# Side-chain changes in a minibinder against a bacterial PIN domain-containing protein

The target was a bacterial PIN domain-containing protein with the sequence: MIGLDTNVLVRFLTQDDPLQSAQANAFIERQLSPAEPGIIGHIVLCEVGWVLSRAYGYSREQVADALGALLTCRDFQVESPDLGILALQDYRHGTADFSDYLLGRAHQRLGARYTVTFDRKAAEVSQFALLA

The starting minibinder had the sequence: SPHLQAAIDALFSMVLMAIVNRNLVIRAQRAREAGDEELEEQHLANVRGTARAFLRKYRRLIEAVREEERES

All structures and binding outcomes described here were computed, not measured.

## N46L

With N46L in place, the binder was predicted to perform far worse than the starting sequence. In the binder's second helix, N46 had hydrogen-bonded to the backbone of target P18 and rested against target A22. Leucine is similar in size but cannot form that bond, which may explain why no reliable complex emerged. The change was discarded.

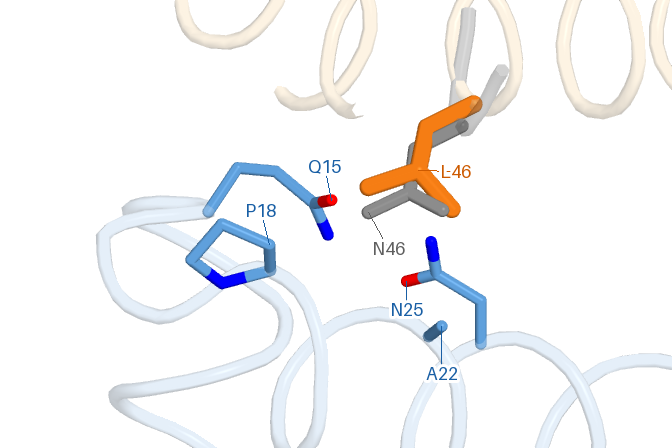
N46L beside target Q15, P18, A22 and N25, with the old side chain gray, the new one orange and target residues blue. Only one of the repeated predictions is pictured each time, with dashes for its possible hydrogen bonds; the text goes by what most predictions agree on, which may be fewer bonds.

## L24M/L39A

Predicted binding by the L24M/L39A variant trailed far behind that of the parent sequence, which was retained. Binder L24, in the first helix, had touched target Q15, while binder L39, in the second, had met target P18. The variant could not be placed with confidence. Either the longer methionine or the reduced nonpolar cover over the proline could have been responsible.

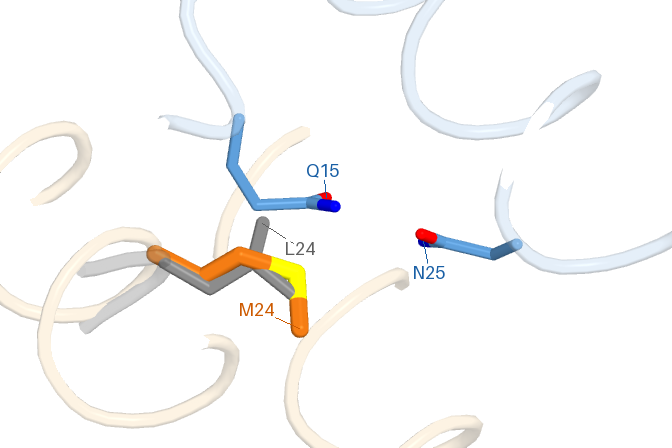
L24M with target Q15 and N25.

## L16Y

The L16Y variant was predicted to lose much of its affinity and was set aside. From the binder's first helix, L16 had reached into a hydrophobic patch formed by target F12, A69, C73 and F76. Tyrosine gave no dependable binding arrangement, suggesting that its rigid ring and polar hydroxyl fitted this patch poorly.

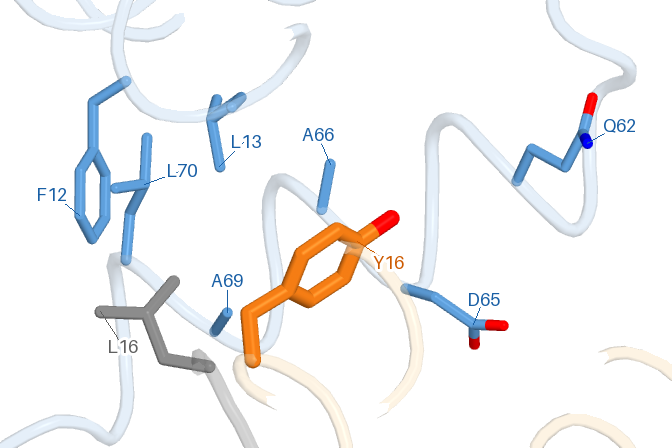
L16Y among target F12, L13, Q62, D65, A66, A69 and L70.

## F12D

F12D counted as a winner for predicted binding, and this design became the parent sequence. In the binder's first helix, phenylalanine had lain against target T72, whereas aspartate met target C73. Binder S13 gained a hydrogen bond to target D75, and binder Q5 and D9 reached target R74 and P34, respectively. Some packing was lost, including that of binder L16 with target C73 and binder V20 with target F12. Removing the bulky ring may have let the helix settle more favorably beside the target loop carrying R74 and D75.

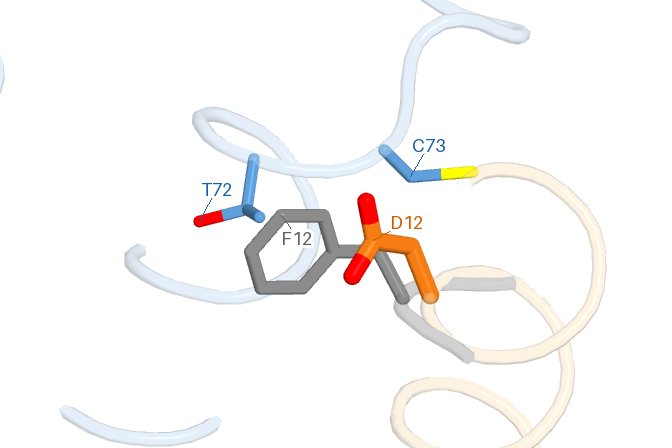
Binder F12D next to target T72 and C73.

## V20M

With V20M in place, the binder fell far short of the parent sequence in the predictions, so valine stayed. This first-helix residue had touched target L13, and methionine reached target F12 as well. However, binder D12 lost contact with target C73, and binder R22 lost a salt bridge to target D65. The longer side chain may have won its extra contact by displacing the helix.

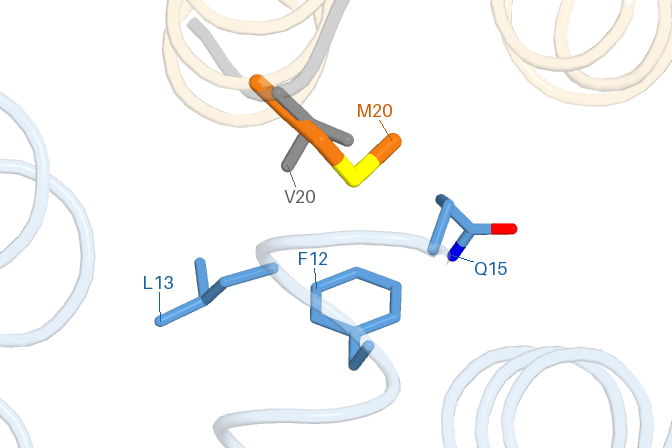
V20M facing target F12, L13 and Q15.

## D9S/L16F

Computed binding by the D9S/L16F variant was far weaker than that of the parent sequence, and neither change was kept. Binder D9 had formed a salt bridge with target R74 and touched target P34, while binder L16 had nestled against target F12, A69 and F76. No convincing complex was obtained. Serine removed a complementary charge and phenylalanine may have crowded the hydrophobic patch, but their effects could not be separated.

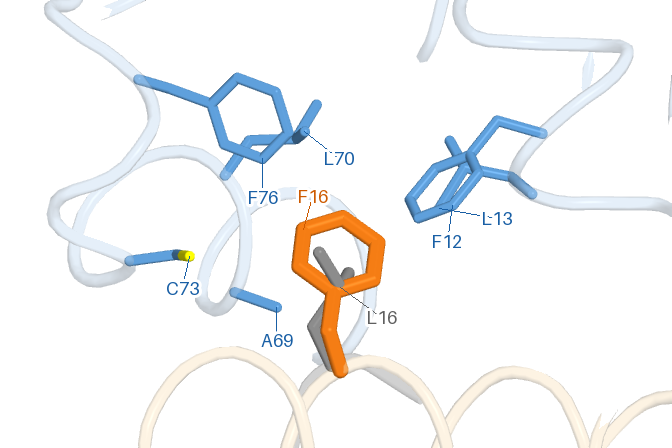
L16F among target F12, L13, A69, L70, C73 and F76.

## L24A

The L24A variant was predicted to gain a great deal of affinity and became the parent sequence. Alanine still touched target Q15, as leucine had. Elsewhere, binder L16 recovered target C73, binder M17 reached target F12, and binder D9 shifted its packing from target P34 to R74. Binder Q5 and D12 lost their contacts with target R74 and C73, respectively. A methyl group probably suited the limited space beside target Q15, letting the first helix sit better on the hydrophobic patch.

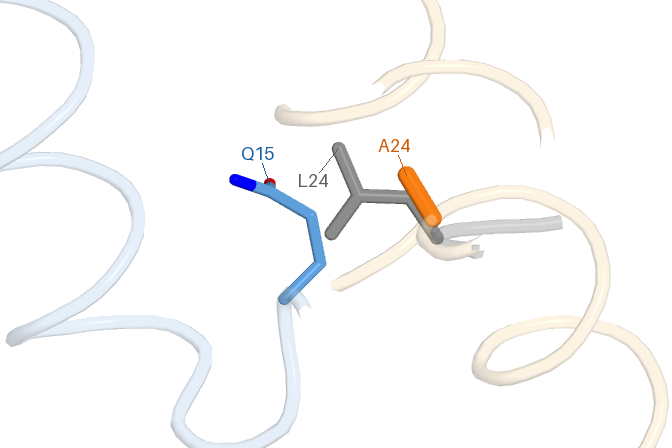
L24A beside target Q15, with the earlier binder superimposed on the new pose.

## A24E

A24E was a heavy loser for predicted binding, and alanine was retained. Where binder A24 had fitted against target Q15, glutamate left the complex without a trustworthy arrangement. Its length may have reintroduced crowding, and its negative charge may have been unwelcome near target D16.

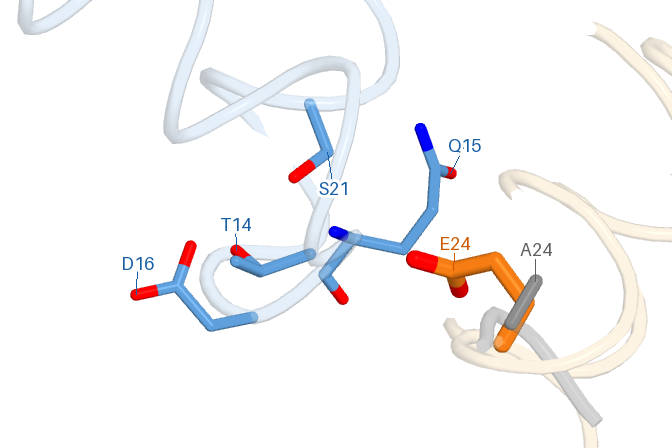
A24E superimposed on the parent's pose, near target T14, Q15, D16 and S21.

## D12T/L16E

With D12T/L16E in place, the binder was predicted to underperform the parent sequence by a wide margin, and both changes were dropped. Binder D12 had touched target T72 in the parent, and threonine added target C73. Glutamate at binder position 16 remained against target F12, C73 and F76 but lost A69, while binder M17 parted from target F12. Burying a charge in a hydrophobic patch was the likelier cost, although this design did not isolate it.

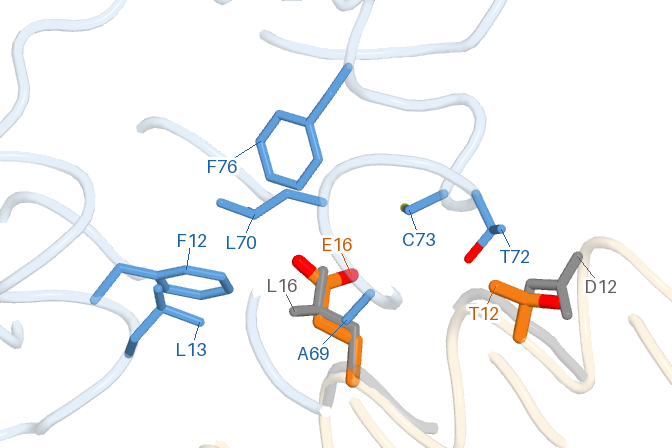
D12T/L16E with target F12, L13, A69, L70, T72, C73 and F76.

## A53L/K57Q

Modelled binding by the A53L/K57Q variant surpassed that of the parent sequence, and both second-helix changes were carried forward. Binder A53 had only grazed target E29, whereas leucine lay against target F12, I28 and E29. At binder position 57, lysine's salt bridge to target E29 gave way to a hydrogen bond from glutamine to target D75.

In the first helix, binder S13 gained contact with target C73 and a hydrogen bond to the backbone of target R74, and binder L16 reached target L70. In exchange, binder I19 left target D65, and binder N23 lost target T14 and its hydrogen bond to target Y58. Broader hydrophobic burial by leucine plausibly helped, but neither change was examined alone.

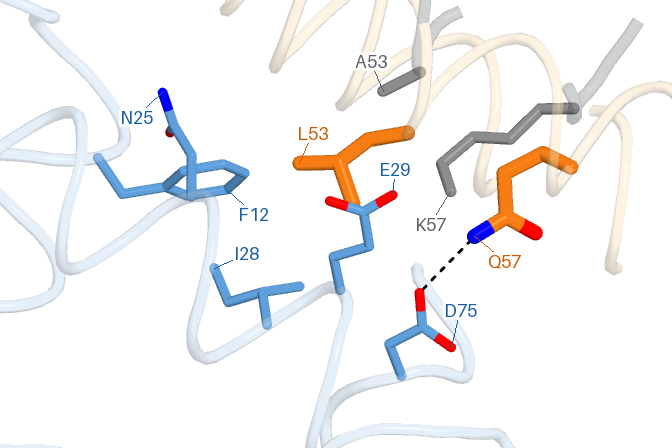
A53L/K57Q alongside target F12, N25, I28, E29 and D75.

## R27W

The R27W variant was expected to keep roughly the affinity of the parent sequence and was not adopted. Like arginine, tryptophan at this first-helix position hydrogen-bonded to the backbone of target T14 and leaned on target Q15 and D16. Both side chains offer an NH donor and an extensive surface, which apparently mattered more here than positive charge.

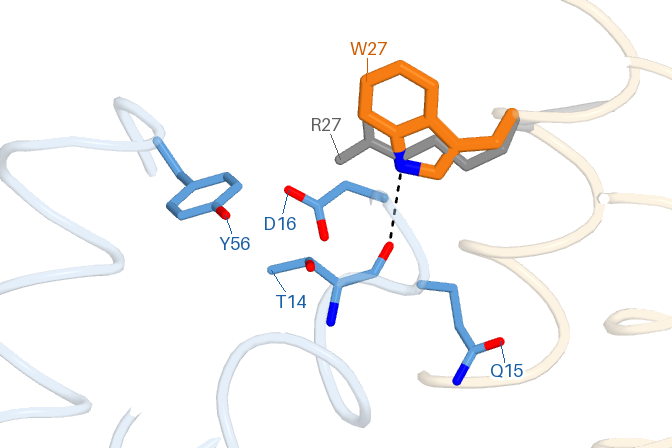
R27W near target T14, Q15, D16 and Y56.

## N46W

N46W ranked as a loser for predicted binding by a large margin and was rejected. Binder N46 had still hydrogen-bonded to the backbone of target P18 and touched target A22, but with tryptophan the binder found no well-defined position. Together with N46L, this suggested that the site needed a compact hydrogen-bonding group, since leucine lacked the donor and tryptophan carried it on a bulky ring.

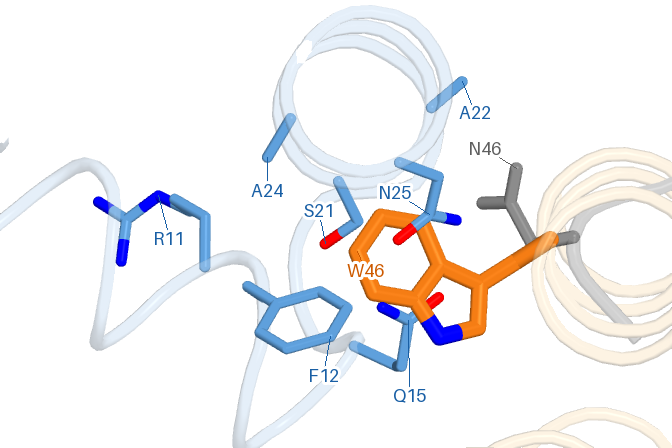
N46W superimposed on the parent's pose, among target R11, F12, Q15, S21, A22, A24 and N25.

## A24I

With A24I in place, the binder performed far below the parent sequence in the predictions, so alanine remained. Isoleucine touched target T14 in addition to Q15, and binder I19 regained target D65. However, binder S13 lost its links to target C73 and R74, and binder L16 lost target L70. The branched side chain may have levered the helix away, consistent with alanine's advantage over leucine and glutamate.

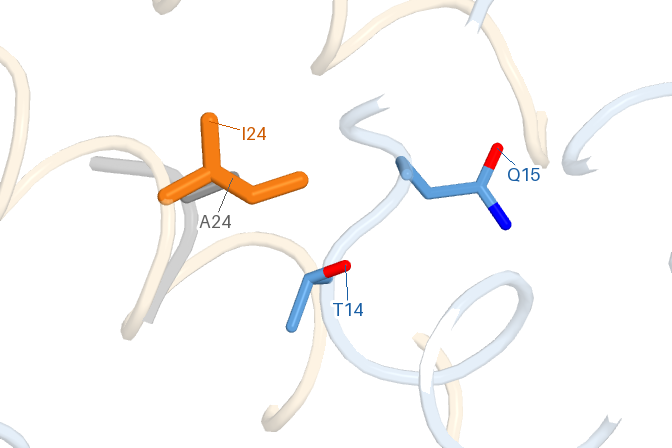
A24I beside target T14 and Q15, with the earlier binder superimposed on the new pose.

## R56Y

Predicted binding by the R56Y variant trailed that of the parent sequence, and arginine was kept. From the second helix, binder R56 had hydrogen-bonded to the backbone of target I28, E29 and L32 and formed a salt bridge with target D75. Tyrosine made no persistent contact, presumably because it lacked arginine's charge and spread of donors. Binder N23 recovered target T14 and Y58, but binder S13 and M17 lost contacts.

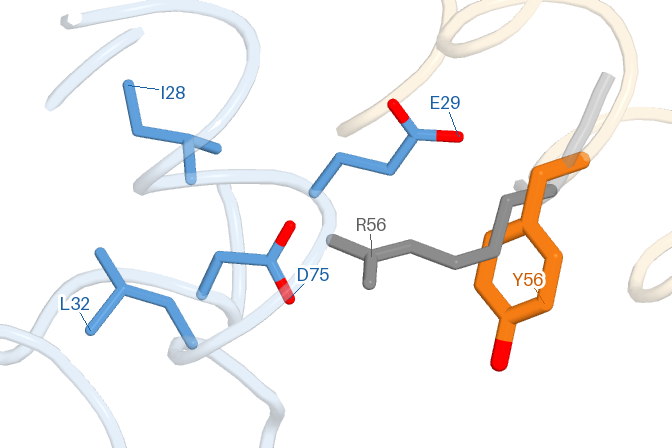
R56Y with target I28, E29, L32 and D75.

## L16Q

The L16Q variant was predicted to lose affinity and was not carried forward. Binder L16 had contacted target F12, A69, L70, C73 and F76, of which glutamine retained only A69. Binder D12 and S13 also lost interactions, and new contacts from binder N23 and T50 to target T14 and Q15 apparently did not compensate. A polar amide was probably a poor substitute for leucine on this nonpolar surface.

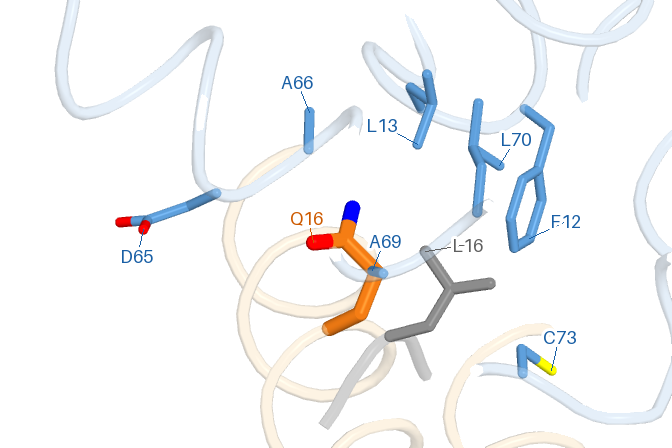
L16Q among target F12, L13, D65, A66, A69, L70 and C73.

## V20F

V20F was a major loser for computed binding, leaving the parent sequence unchanged. Binder V20 had contacted target F12, L13 and Q15, and phenylalanine kept only F12 and L13. Binder L16 lost target F12 and L70, and binder S13 lost its hydrogen bond to target R74. As with methionine, a larger residue here seemed to disturb contacts further along the helix.

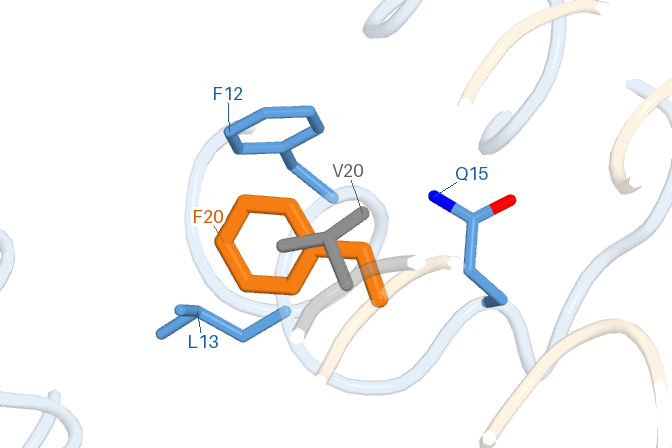
V20F facing target F12, L13 and Q15.

## The preferred sequence and what the target favored

The best design carried F12D/L24A/A53L/K57Q, had a confidently modelled interface and was predicted to bind far better than the start. Its sequence was: SPHLQAAIDALDSMVLMAIVNRNAVIRAQRAREAGDEELEEQHLANVRGTARLFLRQYRRLIEAVREEERES

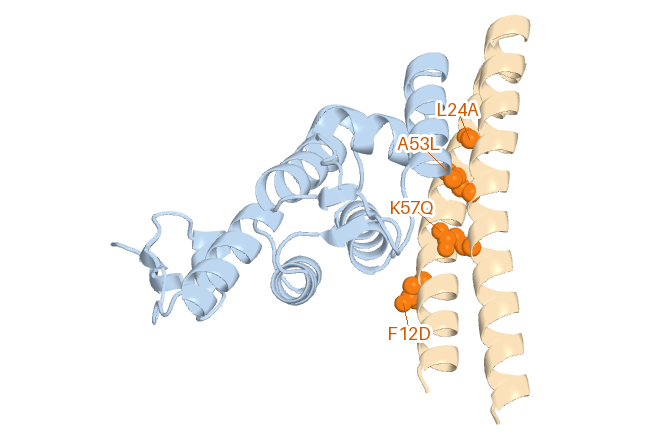
The final complex, with the target pale blue, the binder pale orange and the side chains of F12D/L24A/A53L/K57Q as orange spheres.

Along the binder's first helix, the predictions favored closely fitting aliphatic side chains: leucine at 16 against target F12, A69, L70, C73 and F76, valine at 20 against target F12, L13 and Q15, and alanine at 24 beside target Q15. Aspartate was preferred to phenylalanine at binder position 12, and position 27 accepted either arginine or tryptophan as a donor to the target backbone. The salt bridge from binder D9 to target R74 persisted, though its value was never isolated.

Along the second helix, they favored asparagine at 46 for the backbone of target P18, and arginine at 56 for target D75 and the backbone around target E29. Binder L53 and Q57 were favored as a pair, supplying hydrophobic contact and a hydrogen bond, respectively.

The predictions argued against aromatic or polar residues at binder position 16, added bulk at 20 or 24, hydrophobic replacements at 46 and tyrosine at 56. At positions 20 and 24, an extra local contact was a poor guide to predicted binding when it came with losses elsewhere along the helix.